Shaping a minibinder against a Roseobacteraceae carrier domain

Let us begin with a phenylalanine. It sat on a helix of our target, a carrier domain-containing protein from Roseobacteraceae, with an aspartate on either side of it in the sequence: an oily ring between two negative charges. Facing it was a minibinder of 94 residues.

The target sequence was: MADDVRDKVILIVQDTLRAESGRDDLLVAPEDSMDTVPEWDSLNFMRVFLSINEAFEITPDFDDAIHYTSVAKLTDFLREQVT

The starting binder was: MSKEEIKKVVKEAVREFKKNPEKRDEILEEVKKRFEGYLKDPYMRAVYILIDIAGKIVSIKDPEEREKAKKELRMLGEMNPTIREIVEVILEEL

The predicted pose of the binder on its target:
Amino acid sequence: MADDVRDKVILIVQDTLRAESGRDDLLVAPEDSMDTVPEWDSLNFMRVFLSINEAFEITPDFDDAIHYTSVAKLTDFLREQVT
Amino acid sequence: MSKEEIKKVVKEAVREFKKNPEKRDEILEEVKKRFEGYLKDPYMRAVYILIDIAGKIVSIKDPEEREKAKKELRMLGEMNPTIREIVEVILEEL
Repeated sequence: MADDVRDKVILIVQDTLRAESGRDDLLVAPEDSMDTVPEWDSLNFMRVFLSINEAFEITPDFDDAIHYTSVAKLTDFLREQVT
Repeated sequence: MSKEEIKKVVKEAVREFKKNPEKRDEILEEVKKRFEGYLKDPYMRAVYILIDIAGKIVSIKDPEEREKAKKELRMLGEMNPTIREIVEVILEEL
């Protein structure tokens, strides 16, 4: 659909957090971030960074990691990267 | 901050995490104070986040999960030249 990037981001973040926390019922919403989801800590932030970069086949500098702290920021960043 | 000063803070923090695992949040707060005034620099924020990750890794009790996290951190450093040296310092101390 029109927001394919956002949907893919949500799926990857949600799957990462579920796998690492053991909570199969954990849901991630478009407005979620490291501030709103307790399972989205620094370690899982690293895992999200690695998983997103692999899935979107990008190699951003770790300086860009600030964008990986919320669904909204990450979606905006990825739209800029995907031509 | 000079690169050598940054490396000293990183080494000391990891050693403190290992020595006082119950004080992880306090150790992180002390590092944040030490970096006060520098955290507008994206590199310094990256270093702070890496220290936070190190504290989490030290807190992992399951050896298998701990080694998995260390390998993930190593991969992060291999893929990101800017932080590679700091990641290597952390891994050496872990």

All the structures and binding effects here were predicted by computation, and none was an experimental finding.

That ring was target Phe62, and around it gathered binder Ala46, Leu50, Leu76, Asn80 and Ile83. The binder's third and fourth helices also covered a hydrophobic stretch of the target, made of Phe45, Met46, Phe49 and Leu50, with polar contacts at target Asp41, Ser42, Arg47 and Asp61. Each step mutated the best binder so far, which I will call the reference.

The first step combined Lys56→His, Asn80→Ser and Thr82→Ser, and predicted affinity turned out about unchanged. On the third helix, His56 traded lysine's salt bridge with target Asp41 for a hydrogen bond to target Ser42. In the loop after the fourth helix, the serines preserved hydrogen bonds to target Asp61 and the Phe62 backbone. The starting design remained the reference.

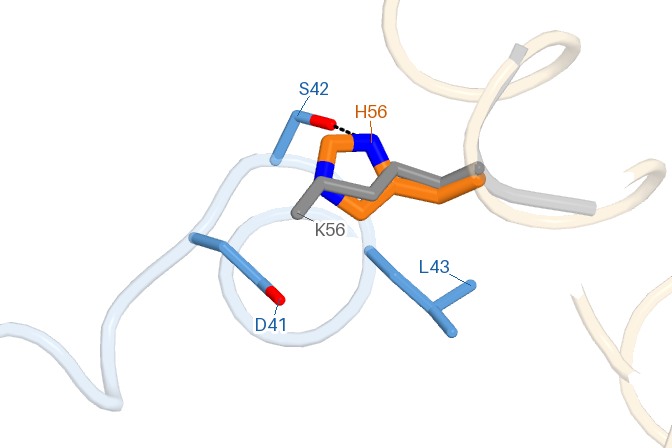
Binder Lys56→His beside target Asp41, Ser42 and Leu43, with the old side chain gray, the new one orange and the target's residues blue. Each close-up shows one of several predicted models, with close polar atoms joined by dashes; a bond that most other predictions lack is treated as absent in the text.

Following Ala46→Arg, Asn80→Ser and Ile83→Val, the binder was predicted to bind about as strongly as before. Arg46 reached from the third helix to form a salt bridge with target Asp63, while the smaller loop residues still lay against target Phe62. Elsewhere, binder Lys68 lost its salt bridge to target Glu20, so gains and losses may have cancelled. Nothing was kept.

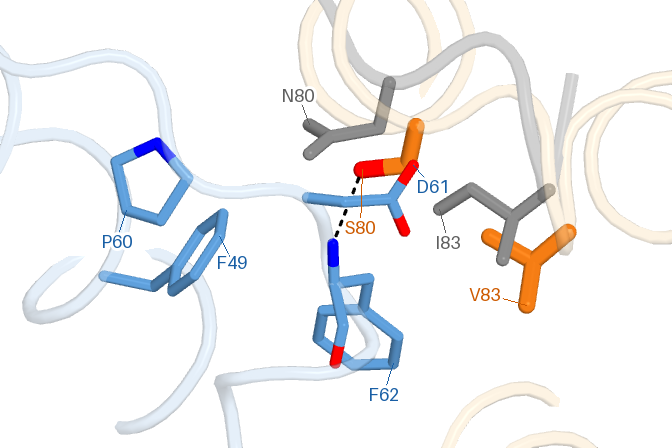
Binder Asn80→Ser and Ile83→Val near target Phe49, Pro60, Asp61 and Phe62.

With Asn80→Ser alone, binding was expected to stay level with the reference. Serine retained the hydrogen bond to the backbone of target Phe62 and added one to Asp61, but no longer rested against Phe62. That looked like an even exchange, and the reference stood.

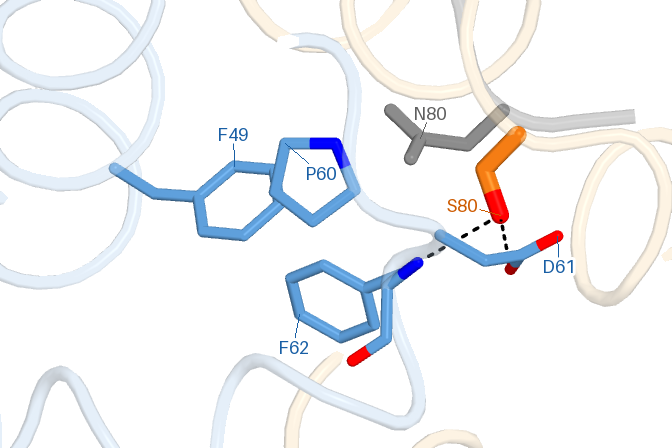
Binder Asn80→Ser with target Phe49, Pro60, Asp61 and Phe62.

The Thr82→Ser variant was, by prediction, about as good a binder as the reference. Both side chains carry a hydroxyl, and both hydrogen-bonded to target Asp61. Threonine's extra methyl apparently mattered little here, and the mutation was left behind.

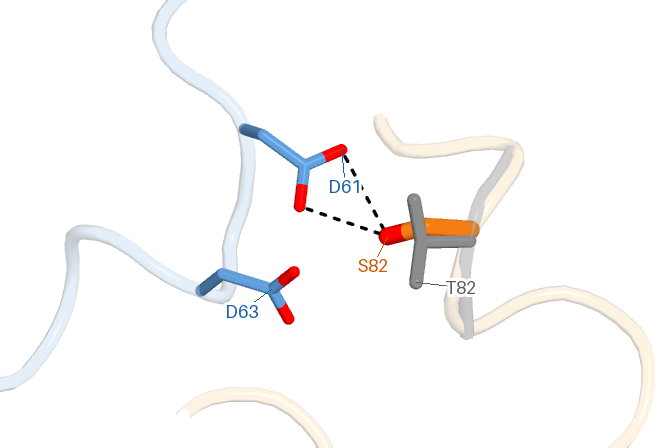
Binder Thr82→Ser beside target Asp61 and Asp63.

Computed affinity following Lys56→His, Arg74→Lys and Thr82→Ser came out essentially unchanged. Histidine again exchanged the salt bridge to target Asp41 for a hydrogen bond to Ser42, and binder Ser82 held on to target Asp61. Position 74, on the fourth helix, had no lasting contact with the target in either form. The reference stayed.

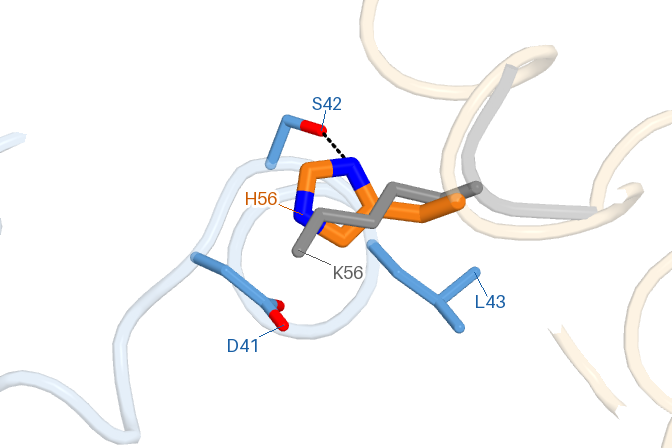
Binder Lys56→His with target Asp41, Ser42 and Leu43.

Following Ala46→Arg, Asn80→Ser and Thr82→Ser, the binder was predicted to bind more strongly, and this became the reference. Where alanine had touched only target Phe62, Arg46 also lay against Asp63, though without a salt bridge. Ser80 added packing against target Asp61, and Ser82 added a backbone hydrogen bond to that same aspartate. Each mutation had already appeared without benefit, so the gain seemed to depend on their combination.

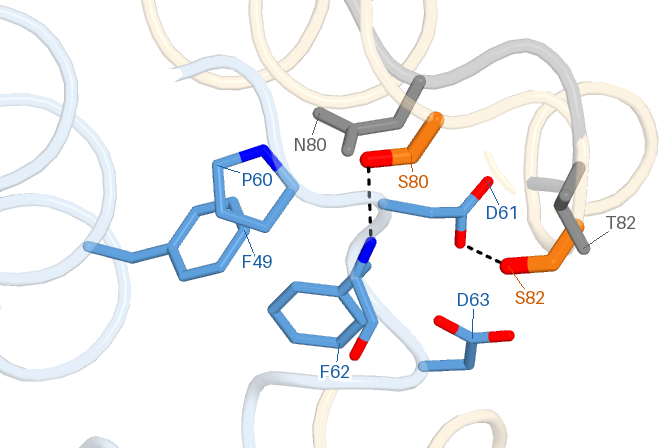
Binder Asn80→Ser and Thr82→Ser near target Phe49, Pro60, Asp61, Phe62 and Asp63.

Once Arg46→Leu was introduced, binding was expected to decrease. Leucine still met target Phe62 and Asp63 and even reached Ala65 and Ile66, but other packing disappeared, including binder Ile49 against target Phe62. Arginine's positive charge perhaps suited this acidic neighborhood better, and arginine stayed.

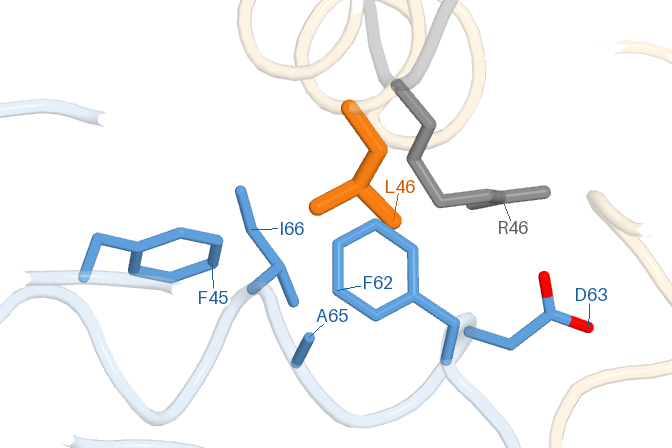
Binder Arg46→Leu among target Phe45, Phe62, Asp63, Ala65 and Ile66.

The variant carrying Glu72→Gln, Leu73→Ile and Pro81→Arg was modelled as a worse binder than the reference, and was dropped. On the fourth helix, neutral Gln72 reduced the salt bridge with target Arg47 to a hydrogen bond, while Ile73 still touched target Met46. In the loop, proline had grazed target Asp61, and arginine found no stable partner. The lost charge pair was a plausible cause, although the other mutations could have contributed.

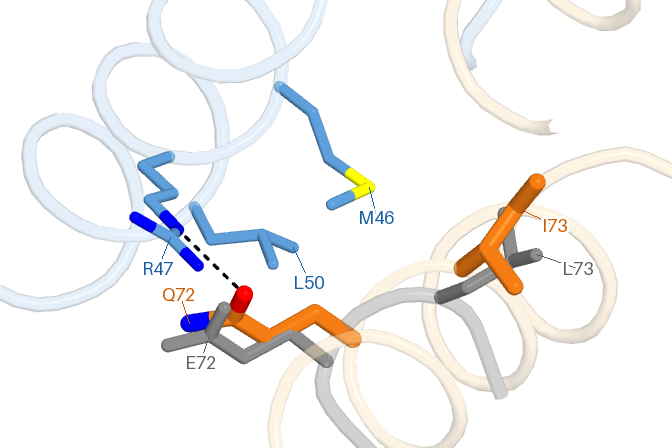
Binder Glu72→Gln and Leu73→Ile facing target Met46, Arg47 and Leu50.

Predicted affinity following Asp52→Glu, Glu72→Trp and Leu76→Lys turned out far lower, and the binder sat differently on the target. On the third helix, position 52 left target Ser42 to pair with Arg47, while binder Trp72 lay on target Met46. Position 76 abandoned target Met46, Phe49, Leu50 and Phe62 for Ser42 and Leu43. Burying a charge is costly, which may have helped drive the rearrangement. The set was discarded.

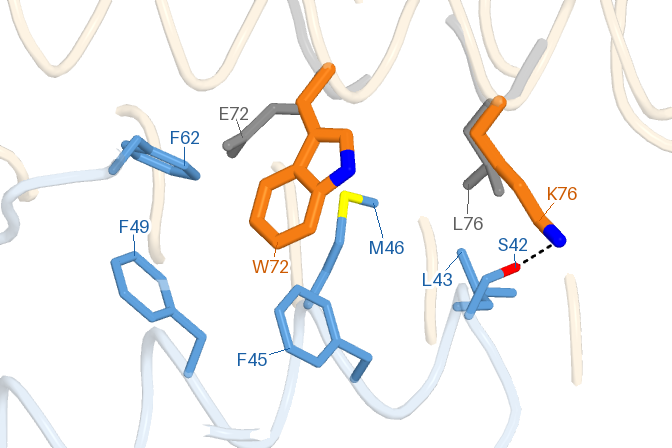
Binder Glu72→Trp and Leu76→Lys near target Ser42, Leu43, Met46 and Phe62, with the old binder laid onto the new pose.

Following Lys56→Arg, the binder was computed to hold the target about as strongly as before. Arginine preserved the packing on target Asp41 and Leu43 and the salt bridge to Asp41. Its added hydrogen bond to target Ser42 brought no evident advantage, so lysine remained.

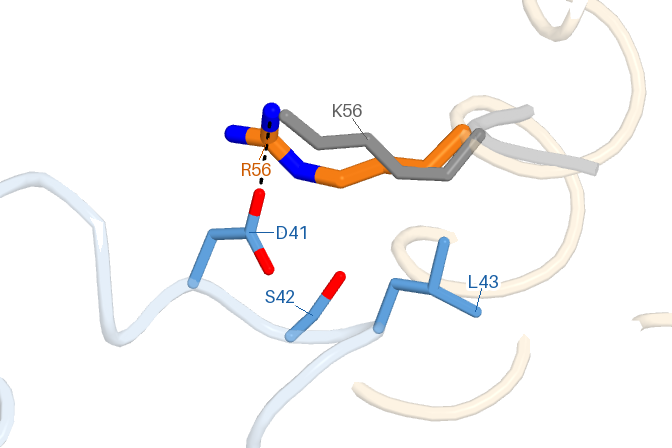
Binder Lys56→Arg beside target Asp41, Ser42 and Leu43.

With the reversal Ser80→Asn, binding was expected to fall below the reference. Asparagine hydrogen-bonded to the target backbone at Asp61 and Phe62 but lost serine's packing on Asp61, and binder Met79 shifted from target Phe49 and Asn53 to Pro60. Serine was retained. It had made little difference in the starting design, so its small size apparently paid off in the company of binder Arg46 and Ser82.

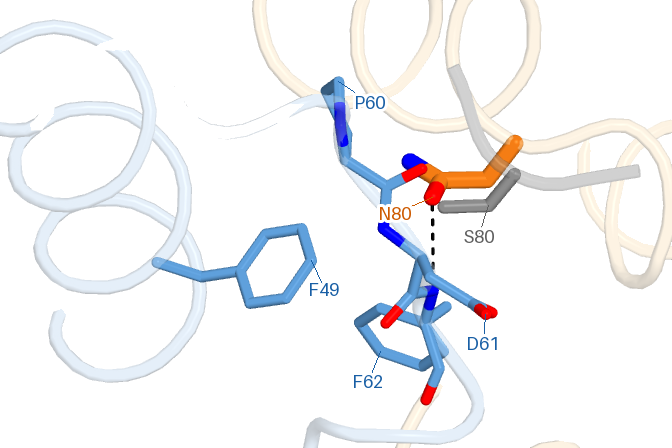
Binder Ser80→Asn near target Phe49, Pro60, Asp61 and Phe62.

The Met79→Lys variant was predicted to be a better binder, and it became the reference. Methionine, on the fourth helix, had rested against target Phe49 and Asn53, whereas lysine only brushed target Leu50 and Asp61. Those contacts did not explain the gain. A positive charge near an acidic patch might have helped at a distance.

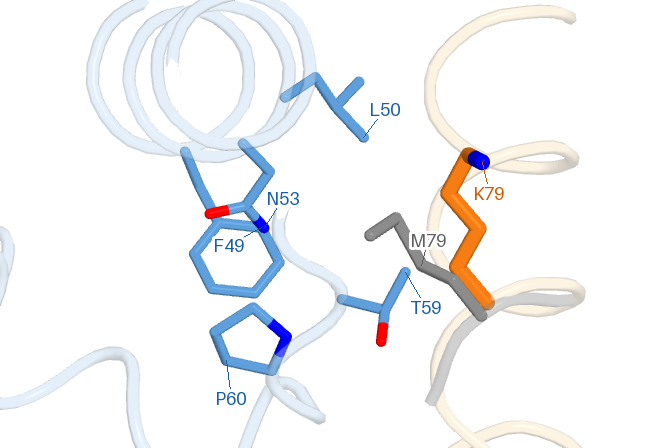
Binder Met79→Lys with target Phe49, Leu50, Asn53, Thr59 and Pro60.

Modelled affinity following Asp52→Gln, Lys56→Leu and Ser80→Asn was far lower. Gln52 kept a hydrogen bond to target Ser42, but Leu56 could form no salt bridge with target Asp41. Asn80 made only glancing contact, and binder Ser82 lost its hydrogen bonds to target Asp61. Loosening both polar ends of the interface together probably accounted for the drop, and nothing was carried forward.

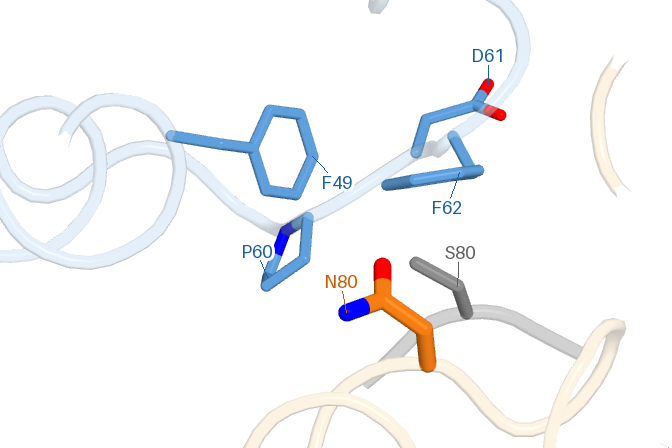
Binder Ser80→Asn beside target Phe49, Pro60, Asp61 and Phe62.

Following Glu72→Asp, Lys79→Gln and Pro81→Asp, the binder was predicted to bind more weakly. The shorter Asp72 still paired with target Arg47, but binder Lys68 now sat near that like charge. Gln79 remained peripheral, and Asp81 gained a backbone hydrogen bond to target Asp61. Removing a positive charge and adding a negative one near that aspartate may have outweighed the new bond. The reference held.

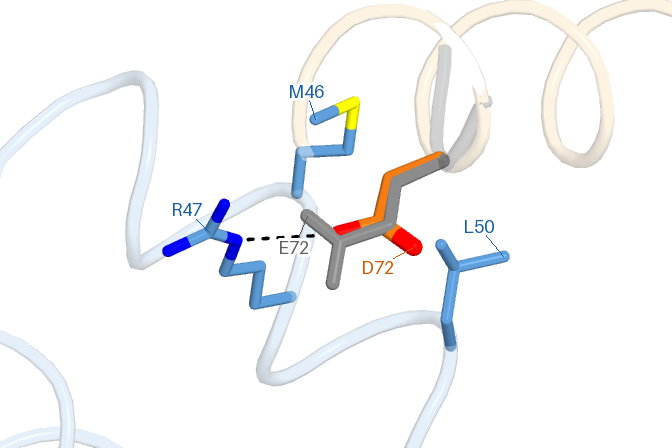
Binder Glu72→Asp facing target Met46, Arg47 and Leu50.

Once Ile57→Glu, Leu76→Tyr and Lys79→Ala were made, binding was expected to decrease sharply, and the set was rejected. No reliable arrangement of the complex emerged, so there were no new contacts to read. Previously, Ile57 on the third helix had skimmed target Leu43, and Leu76 had nestled among target Met46, Phe49 and Phe62. Tyrosine may have been too bulky there, though this step did not isolate it.

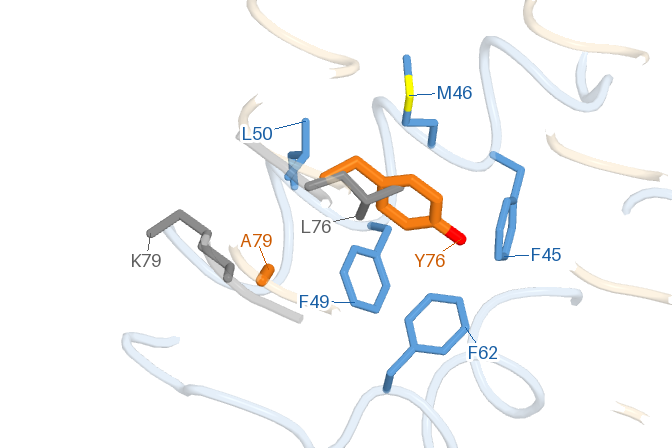
Binder Leu76→Tyr and Lys79→Ala with target Phe45, Met46, Phe49, Leu50 and Phe62.

The Leu76→Val variant was computed to be a worse binder than the reference. Valine touched target Met46, Leu50 and Phe62 but no longer reached Phe49, and binder Ser82 lost its backbone hydrogen bond to target Asp61. This suggested that the position needed length as well as hydrophobicity. Leucine stayed.

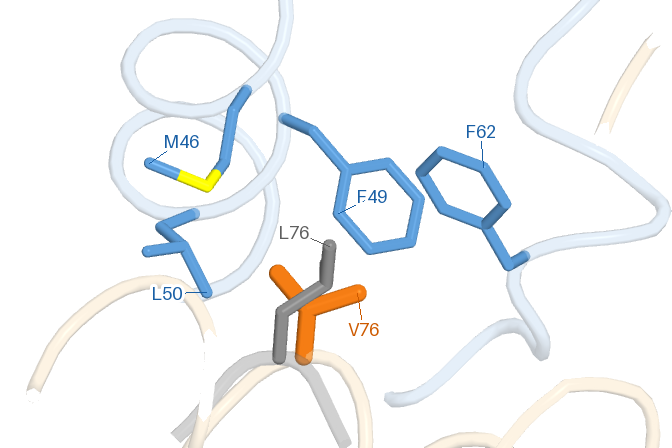
Binder Leu76→Val among target Met46, Phe49, Leu50 and Phe62.

Predicted affinity following Asp52→Leu, Leu76→Arg and Ser80→Ala turned out far lower, and the binder could not be placed with confidence. The mutations removed the side chains that had hydrogen-bonded to target Ser42 and the Phe62 backbone, and put a charge where leucine had met the hydrophobic patch. Any of these could have hurt, and none was kept.

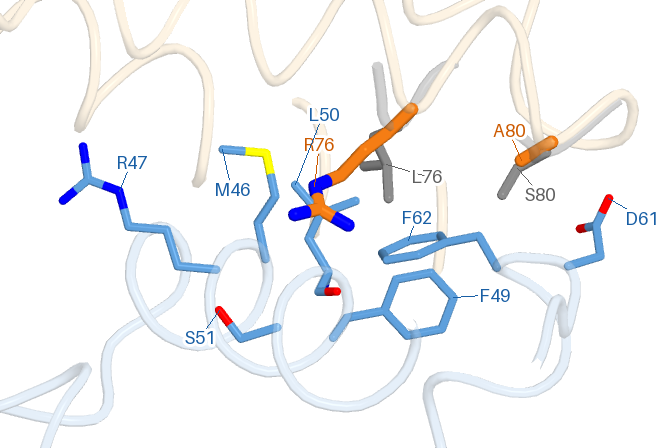
Binder Leu76→Arg and Ser80→Ala near target Met46, Phe49, Leu50, Asp61 and Phe62, with the variant laid onto the earlier design's pose.

Following Glu72→Phe alone, the binder was predicted to bind far more weakly. Glutamate had lain against target Arg47 and Leu50 and paired with the arginine's charge. The variant gave no trustworthy placement, so I could only infer that the lost salt bridge, the ring's bulk, or both were responsible. Glutamate remained.

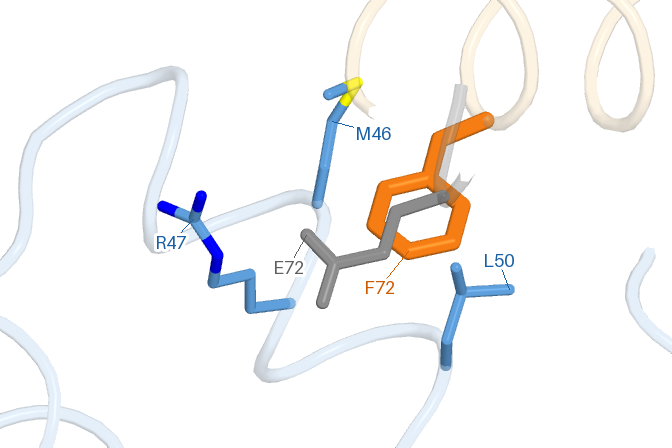
Binder Glu72→Phe beside target Met46, Arg47 and Leu50.

With Ile53→Leu, Lys79→Leu and Ser82→Asn, binding was expected to fall far below the reference. On the third helix, Leu53 kept target Ser42 and Met46 and added Leu43, which binder Lys56 no longer touched. Leu79 stayed marginal, now without a charge. Asn82 hydrogen-bonded to target Asp61 and Asp63, but the backbone bond to Asp61 vanished, as did binder Ser80's packing there. These modest shifts did not fully explain so large a loss, and the set was dropped.

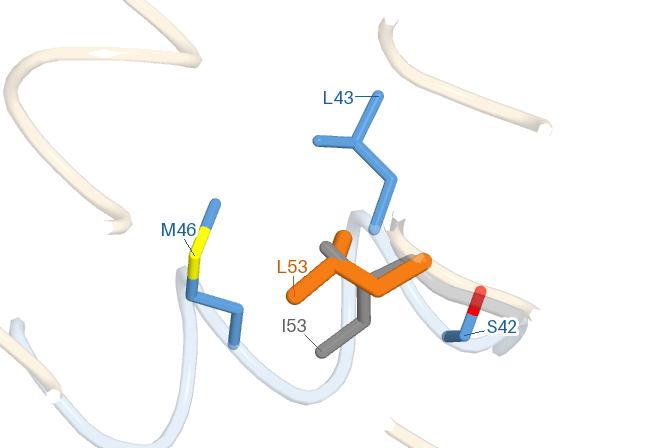
Binder Ile53→Leu near target Ser42, Leu43 and Met46.

The best design overall therefore carried Ala46→Arg, Met79→Lys, Asn80→Ser and Thr82→Ser. It was predicted to bind far better than the start, with a confidently modelled interface.

Its sequence was: MSKEEIKKVVKEAVREFKKNPEKRDEILEEVKKRFEGYLKDPYMRRVYILIDIAGKIVSIKDPEEREKAKKELRMLGEKSPSIREIVEVILEEL

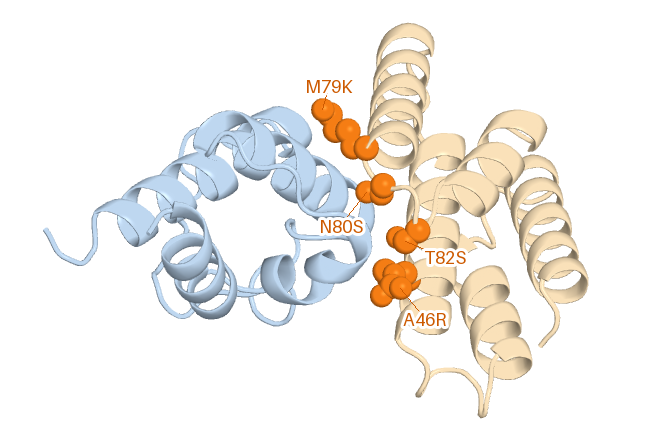
The whole final complex, with the target pale blue, the binder pale orange and the side chains that differ from the start as orange spheres.

So what did this target want? At the center, the predictions favored leucine at binder position 76, spanning target Met46, Phe49 and Phe62. Valine fell short, and every combination placing tyrosine or a positive charge there fared far worse. Binder Ile49, Leu50, Ile53, Leu73, Met75 and Ile83 completed the hydrophobic face, although none was tested alone.

Around that center, they favored an acid at binder position 72 to meet target Arg47, with glutamate the best supported and aromatic rings something to avoid. Binder Asp52 supplied a hydrogen bond to target Ser42, while position 56 accepted lysine, arginine or histidine beside target Asp41.

Finally, around the phenylalanine and its flanking aspartates, the predictions favored arginine over leucine at binder position 46, lysine over methionine at 79, and small hydrogen-bonding serines at 80 and 82, which helped only in combination with Arg46. On that acidic edge, they preferred positive charge and a compact polar loop to extra hydrophobic contact.